Nanobody substitutions against a metal-dependent phosphohydrolase

The target is a metal-dependent phosphohydrolase from Clostridiaceae, or possibly one domain of it. Its site is mostly helical, with adjoining loops, and mixes charged and hydrophobic side chains. All structures and binding effects here are computed predictions, not experimental findings.

Target sequence: MVYNKIKDFGGGDMNSLALKIAWDVHKNQKRKGSNAPYIIHPIEVAVILLENGADEDLITAGLLHDTLEDITSGRAELLKLIKANFSKRVVNIVLAVSEQEKISINRTLTRSEKINTWRVRKQESIDKLKISDLDVKMLSCADKLSNVRSMIEDYKMMKDNLWTMFNAGYDDQKWYYTEILKVFKDLNNYPMYKELEYKVNLLFR

Starting nanobody: QLQLVESGGGLVQAGGSMRLSCAASRNIINMIVGWHRQAPGKQRELVAKISDEGTNYADSVKGRFTISRDNTKNTVYLQMNSLKVEDTAVYYCAAMNERYGGIYWGQGTQVTVSS

Structure prediction before any mutation:
Amino acid sequence: MVYNKIKDFGGGDMNSLALKIAWDVHKNQKRKGSNAPYIIHPIEVAVILLENGADEDLITAGLLHDTLEDITSGRAELLKLIKANFSKRVVNIVLAVSEQEKISINRTLTRSEKINTWRVRKQESIDKLKISDLDVKMLSCADKLSNVRSMIEDYKMMKDNLWTMFNAGYDDQKWYYTEILKVFKDLNNYPMYKELEYKVNLLFR
Amino acid sequence: QLQLVESGGGLVQAGGSMRLSCAASRNIINMIVGWHRQAPGKQRELVAKISDEGTNYADSVKGRFTISRDNTKNTVYLQMNSLKVEDTAVYYCAAMNERYGGIYWGQGTQVTVSS
């Protein structure tokens, strides 16, 4: 089981607590009894990071990276808990990735503004990622790889109809992932980058 | 795992109206939610979608169908007016969170429009 692999590799108590926090955040969704599927993404990200030589702090940040954005209530309390139990490095990585997501989506815009600013918002997110440290770039690369893996599976089922589901069409999505690959170029020696590059090229042919 | 349950389908006469509901098992505010339909022998096609960036409709339903969302009930609606025999299909609710990837599908509900 993926949980045991992460626990065995890393710092035991810290990874176990991070996994429990991620589990508790996701189990507080309305549907009961199937919390495991909601946790698959952060576990996949943590596994990708582990396979690419990430240390315990970065793997821990991978487990936690969506918790602040996914929690339905009590965000301030969750942030206090994370600050109290994890290193400043872990906290800073989680906050940086959370801020990156806020820039990219920007839920405060009107519908018209979102449509008109999609590429501008994505470009701002890309520009901020360019100046991010290695920790944030590695986590973000693993996160994007998890996303592209899912898109490949969806493409097998939907083919070109996949693109009708996205807010931005094929050309915009291709542009975004092409720019993402450029941002992560310094990671080109990592297996996760090589897989991301291959799958982005496969998806957008 | 997110579950989507469609309801509201059935038989309706051409020119009539029908409202489909898609109840989600968890919060869908950050998701793109769409209605797709599949007529016998045809590919599944997007009918309408809604997200925080707005709504989009297939040309074949513009002006007749309206998608809306009630975030307090985690439910998305498709109001279908001026129904035509050509609207006969199984209608599927779908949701996607661009952050996680993957599309979650409901089981479908039959809409049959009789002349």

Numbering is sequential along each chain, with no antibody scheme. Target residues are marked as such, and all others are the binder's, whose binding loops are CDR1, CDR2 and CDR3. Each step is compared with the parent sequence, the best design so far.

1. Does p.Asn30Asp + p.Asp52Ile + p.Gly54Pro make this nanobody a weaker binder? Prediction: Yes, weaker, so the parent sequence stays. In the parent's CDR2, the Asp52 backbone hydrogen-bonds to target Lys114 and Gly54 grazes target Arg111, while Asn30 in CDR1 has no lasting partner. The variant cannot be placed reliably, so the cause remains open.

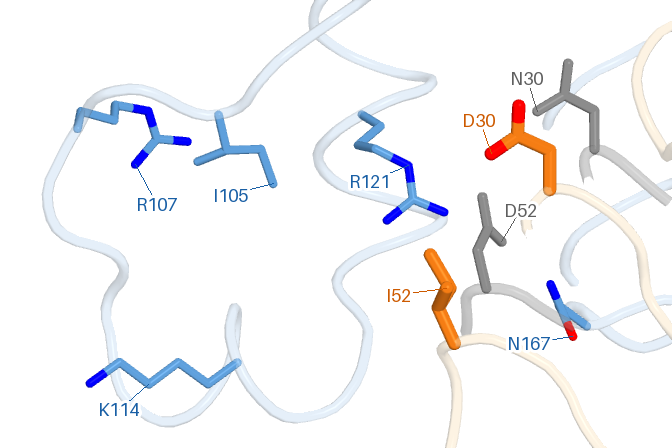
Close-up of p.Asn30Asp + p.Asp52Ile, with old side chains gray, new ones orange, and target residues including Lys114, Arg121 and Asn167 blue. These views use one predicted model apiece and draw its polar contacts as dashes; a bond that most other predictions lack is treated as absent in the text.

2. Does p.Ser51Glu + p.Glu53Asp render the binder less effective? Prediction: No, more effective, and both substitutions are carried forward. Glu51 in CDR2 keeps serine's hydrogen bond to target Asn167 and adds salt bridges to target Arg111 and Lys114. Position 53 gives up its contacts, including a bridge to target Arg121. An acid at 51 plausibly suits this basic patch, though neither substitution is tested alone.

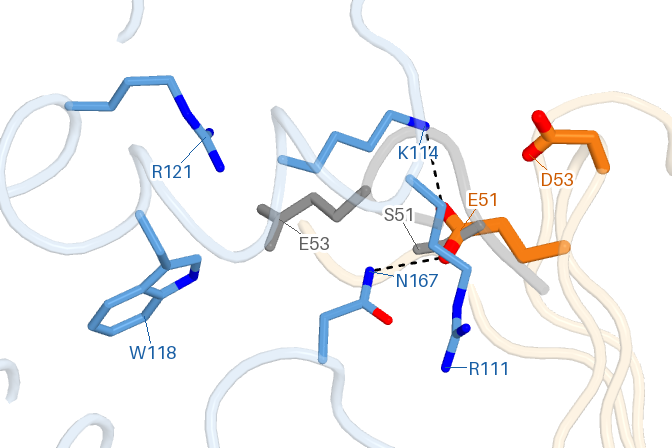
The p.Ser51Glu + p.Glu53Asp pair with target Arg111, Lys114, Arg121 and Asn167.

3. Assume p.Met31Leu is introduced. Does binding drop? Prediction: No, it stays about level, and Met31 is retained. This CDR1 methionine has no persistent contact, and leucine only brushes target Tyr38. A backbone hydrogen bond between framework Arg44 and target Met157 disappears at no evident cost.

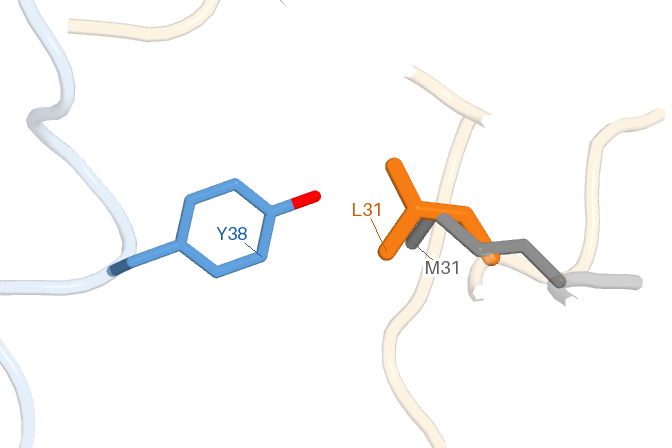
The p.Met31Leu substitution with target Tyr38.

4. Would one expect p.Arg26Ser + p.Asn56Glu to bind less well than the parent sequence? Prediction: No, comparably, and the pair is not adopted here. Position 26 in CDR1 trades contact with target Gln29 for target Tyr38. In CDR2, Glu56 turns a hydrogen bond to target Arg111 into a salt bridge, while Arg44 loses its backbone bond to target Met157. An added charge pair does not guarantee a net gain.

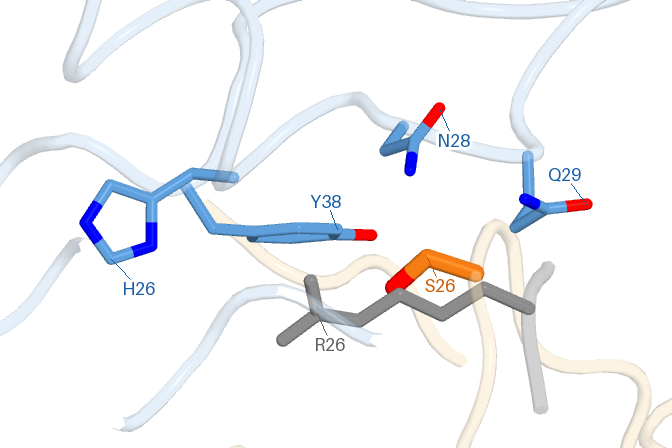
The p.Arg26Ser substitution with target Gln29 and Tyr38.

5. Does p.Arg26Ser + p.Asn56Glu + p.Gly101Arg make a weaker binder? Prediction: No, a stronger one, and all three are kept. Gly101 in CDR3 hardly meets the target, whereas Arg101 forms salt bridges with target Asp66 and Asp143 and hydrogen bonds with target His41 and Asn147. The binder shifts, settling Tyr100 against target Asn147, Ser150 and Met151. Because the other two substitutions are neutral together in step 4, the gain points to arginine, whose long, positive side chain likely complements this acidic pocket.

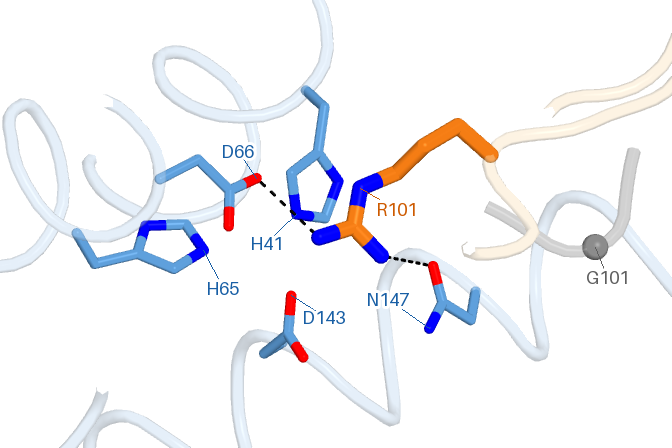
The p.Gly101Arg substitution, with the old binder overlaid on the new pose, and target His41, Asp66, Asp143 and Asn147.

6. Does p.Val33Leu + p.Lys49Gly render the binder less effective? Prediction: Yes, far less, and both are discarded. Lys49 in CDR2 hydrogen-bonds to the backbone of target Thr164, Met165 and Phe166, while Val33 in CDR1 only skims target Met165. No dependable arrangement emerges for the variant. Losing lysine's bonds may outweigh relief from the like charge of target Arg111, but the bulkier leucine could also contribute.

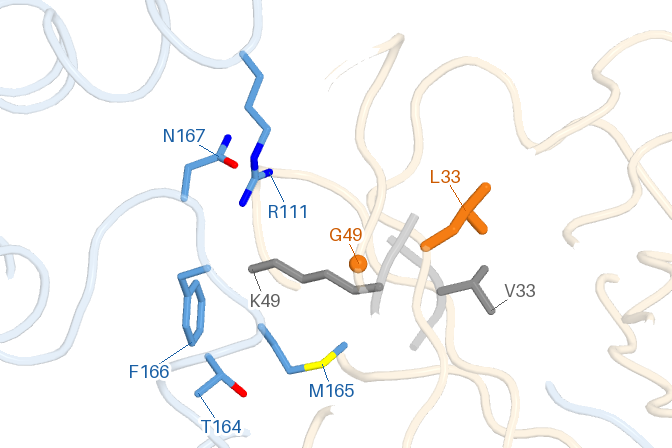
The p.Val33Leu + p.Lys49Gly pair with target Arg111, Thr164, Met165 and Phe166.

7. Assume p.Asn30Asp + p.Glu51Ser + p.Asn97Phe is introduced. Does binding drop? Prediction: No, it stays roughly level, and the parent sequence stands. Positions 30 and 97 lack stable contacts before and after. Ser51 still bonds to target Asn167 but forfeits the bridges to target Arg111 and Lys114. The binder repositions, and new contacts may compensate: Ile32 meets target Phe166 and Asn167, and Glu98 hydrogen-bonds to target Trp118.

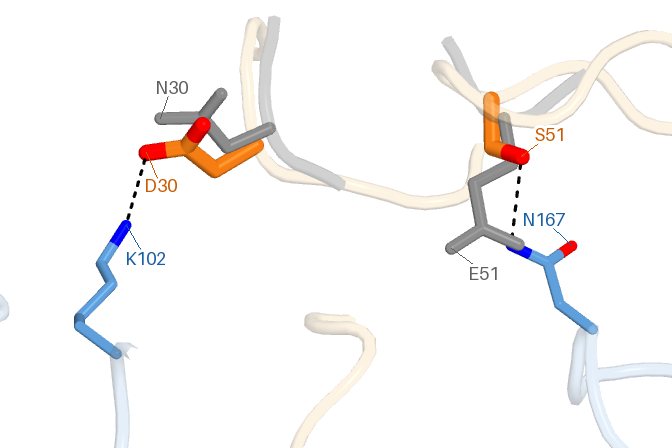
The p.Asn30Asp + p.Glu51Ser pair, with the old binder overlaid on the new pose, and target Lys102 and Asn167.

8. Would one expect p.Lys49His + p.Glu56Arg + p.Tyr100Asn to bind less well than the parent sequence? Prediction: Yes, much less well, so none is kept. The variant's placement is uncertain, but each substitution is suspect. Histidine may not reach the target backbone that Lys49 holds, Arg56 puts a positive charge where glutamate pairs with target Arg111, and asparagine lacks the ring that rests against target Met151 and Phe166.

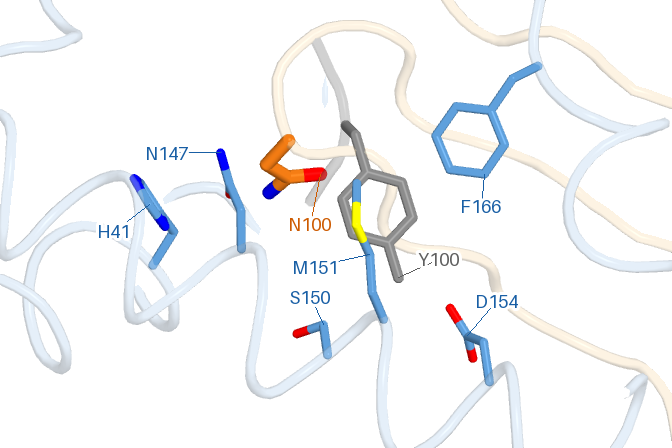
The p.Tyr100Asn substitution, with the variant overlaid on the earlier pose, and target Ser150, Met151, Asp154 and Phe166.

9. Does p.Asn97Ser make a weaker binder? Prediction: No, a far stronger one, which becomes the parent sequence. Neither side chain at this CDR3 position holds a target contact, so direct interactions do not explain the gain. Elsewhere, His36 now lies against target Met158, Glu56 against target Arg111, and Arg99 against target Glu69. The small serine may let the loop seat better.

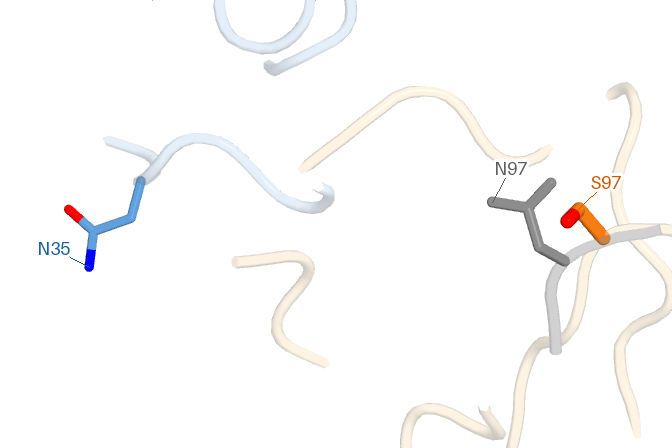
The p.Asn97Ser substitution with target Asn35.

10. Does p.Ser26Gln render the binder less effective? Prediction: No, about equally effective, and Ser26 stays. Serine grazes target Gln29, Lys30 and Pro37. The longer glutamine rests against target Lys30, while Glu56 loses its packing with target Arg111, an apparently even trade.

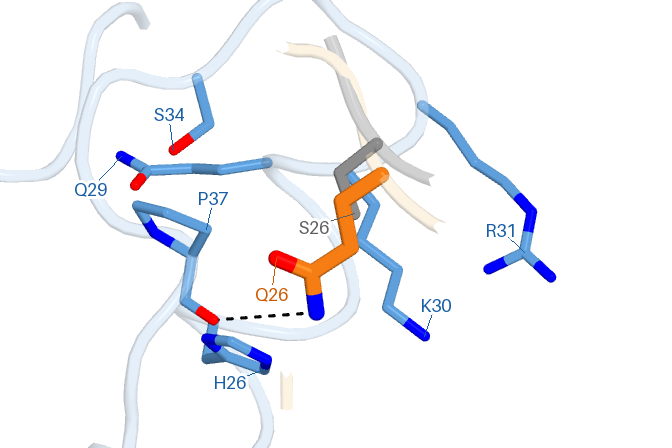
The p.Ser26Gln substitution with target Gln29, Lys30 and Pro37.

11. Assume p.Glu51Phe + p.Glu98Asp + p.Arg101Lys is introduced. Does binding drop? Prediction: Yes, sharply, and the set is rejected. In a shifted complex, Phe51 still touches target Arg111 but cannot form glutamate's salt bridges. In CDR3, the shorter Asp98 loses the bridge to target Arg121. Lys101 keeps the bridge to target Asp143, but loses that to target Asp66 and the hydrogen bonds to target His41 and Asn147. The blame cannot be divided, yet conserving charge clearly need not conserve contacts.

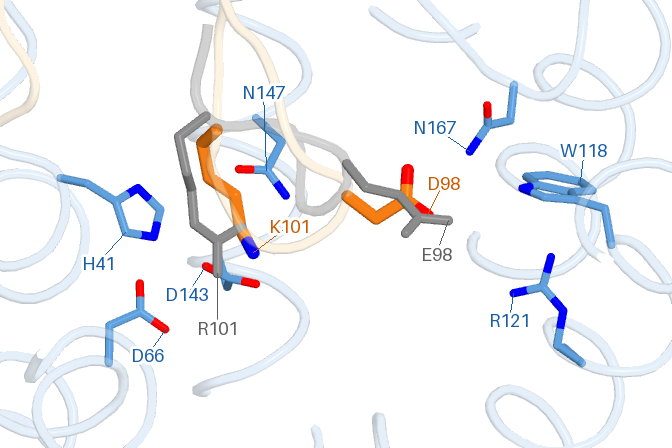
The p.Glu98Asp + p.Arg101Lys pair with target His41, Asp66, Arg121 and Asp143.

12. Would one expect p.Ser26Arg to bind less well than the parent sequence? Prediction: Yes, less well, so serine remains. Arginine makes only glancing contact with target Gln29, which explains little. The cost may be indirect: Glu98 stops packing against target Lys114, and framework Trp105 loses a hydrogen bond to target Asp154.

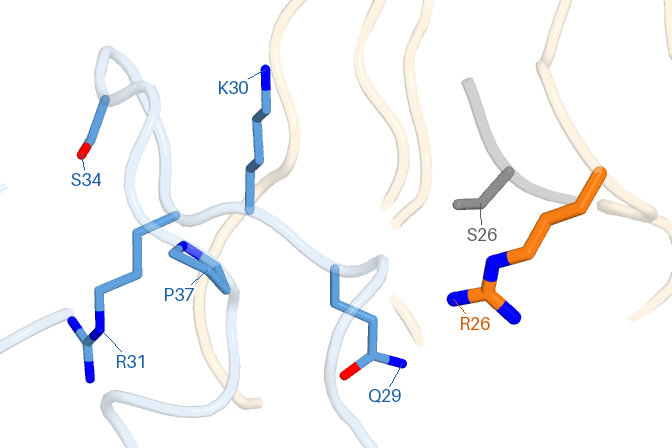
The p.Ser26Arg substitution with target Gln29, Lys30 and Arg31.

13. Does p.Asp52Ala make a weaker binder? Prediction: Yes, weaker, and Asp52 is retained. Alanine cannot replace its salt bridge to target Lys114. The bridges from Glu51 to target Lys114 and from Glu98 to target Arg121 also vanish, although Asp53 picks up target Thr110 and Arg111. Asp52 therefore seems to steady a wider network of charge pairs.

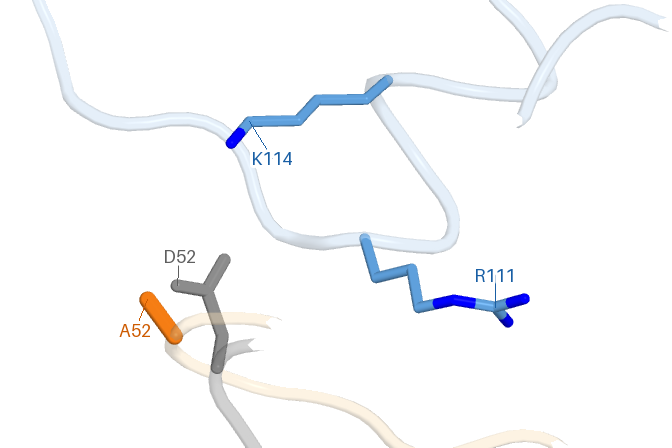
The p.Asp52Ala substitution with target Arg111 and Lys114.

14. Does p.Ser26Gly + p.Ala94Thr + p.Arg99Lys render the binder less effective? Prediction: Yes, far less, leaving the parent sequence unchanged. Arg99 in CDR3 bridges target Asp66 and Asp70 and leans on target Glu69, whereas lysine pairs with target Asp66 and Glu101. Positions 26 and 94 make marginal contact at most, but Ile32 and His36 come away from target Met165 and Met158. Arginine's broad charged group may fit these acids better, though its role is not isolated.

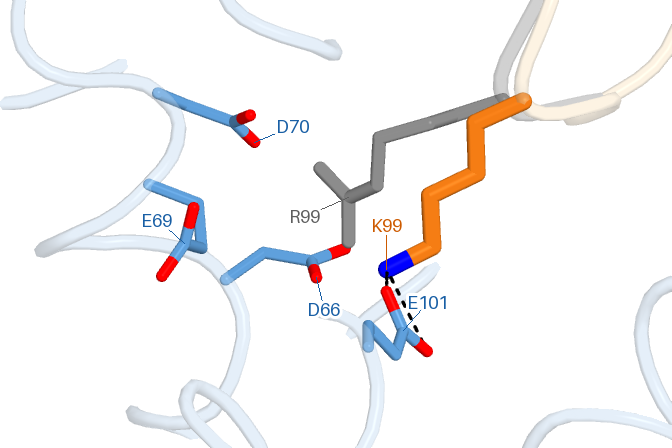
The p.Arg99Lys substitution with target Asp66, Glu69, Asp70 and Glu101.

15. Assume p.Ser26Leu + p.Tyr100Gln is introduced. Does binding drop? Prediction: Yes, steeply, and neither is adopted. Tyr100 nestles among target Asn147, Ser150, Met151 and Phe166 and hydrogen-bonds to target Asp154 and nearby backbone. Glutamine keeps only target Phe166, while Leu26 meets target Asn28. Loss of the ring and its hydroxyl is the likelier cause, consistent with step 8, though tyrosine is not replaced alone in either.

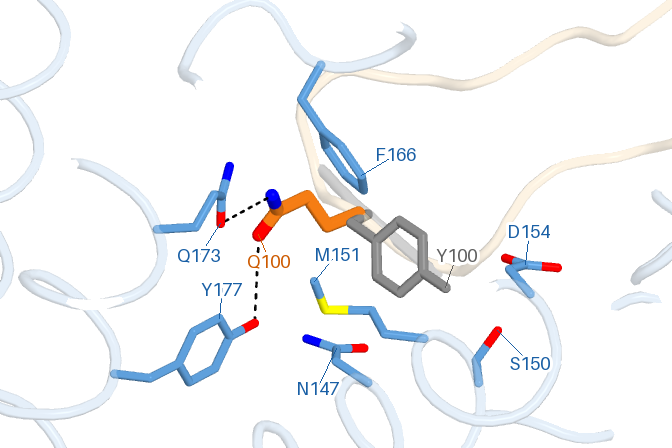
The p.Tyr100Gln substitution with target Asn147, Ser150, Met151, Asp154 and Phe166.

16. Would one expect p.Ser26Arg + p.Asp52Pro to bind less well than the parent sequence? Prediction: Yes, far less well, so the pair is dropped. Arg26 merely brushes target Asn28. The binder moves, and positions 51 and 52 both lose their bridges to target Lys114. The penalties seen in steps 12 and 13 may combine here, and proline may also constrain CDR2.

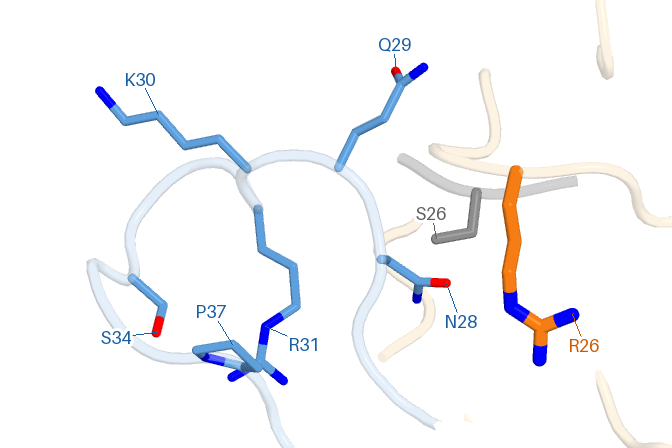
The p.Ser26Arg substitution with target Asn28, Gln29 and Lys30.

17. Does p.Ser26Arg + p.Asp52Pro + p.Met96Arg make a weaker binder? Prediction: Yes, much weaker, and the parent sequence stands. Arg96 in CDR3 preserves methionine's packing against target Met165 and Phe166 and adds a hydrogen bond to the backbone of target Met165. However, Pro52 again lacks a partner, and the shifted framework loses packing with target Met157, Met158 and Lys159. Arg96 does not rescue the pair from step 16, and its own effect is unresolved.

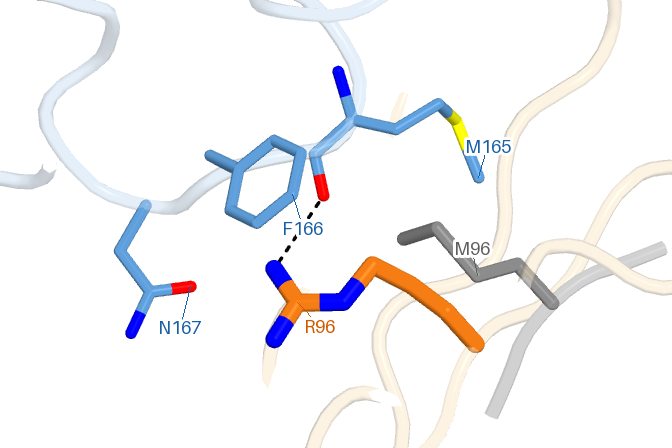
The p.Met96Arg substitution with target Met165, Phe166 and Asn167.

The best design comes from step 9 and is predicted to bind far better than the start. It carries p.Arg26Ser + p.Ser51Glu + p.Glu53Asp + p.Asn56Glu + p.Asn97Ser + p.Gly101Arg.

Final sequence: QLQLVESGGGLVQAGGSMRLSCAASSNIINMIVGWHRQAPGKQRELVAKIEDDGTEYADSVKGRFTISRDNTKNTVYLQMNSLKVEDTAVYYCAAMSERYRGIYWGQGTQVTVSS

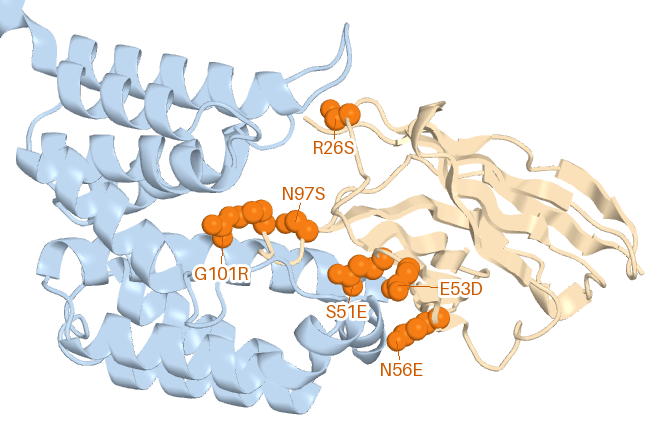
The final complex, with the target pale blue, the binder pale orange, and side chains that differ from the start as orange spheres.

Against this target, the predictions favor matching two oppositely charged regions. In CDR3, Arg99 and Arg101 engage target Asp66, Asp70 and Asp143. Acids at 51, 52, 56 and 98 face target Arg111, Lys114 and Arg121, with Asp52 the best supported. Tyr100 supplies aromatic packing and hydrogen bonds, Lys49 holds the target backbone, and Ile32, His36, Met96 and Trp105 cover the target's methionine-rich surface. Serine is favored at 97 despite having no steady contact.

The predictions argue against arginine at 26 and against removing the acid at 52. Less certainly, since the evidence comes from combined substitutions, they also discourage replacing Lys49 or Tyr100, shortening Glu98, or exchanging either CDR3 arginine for lysine.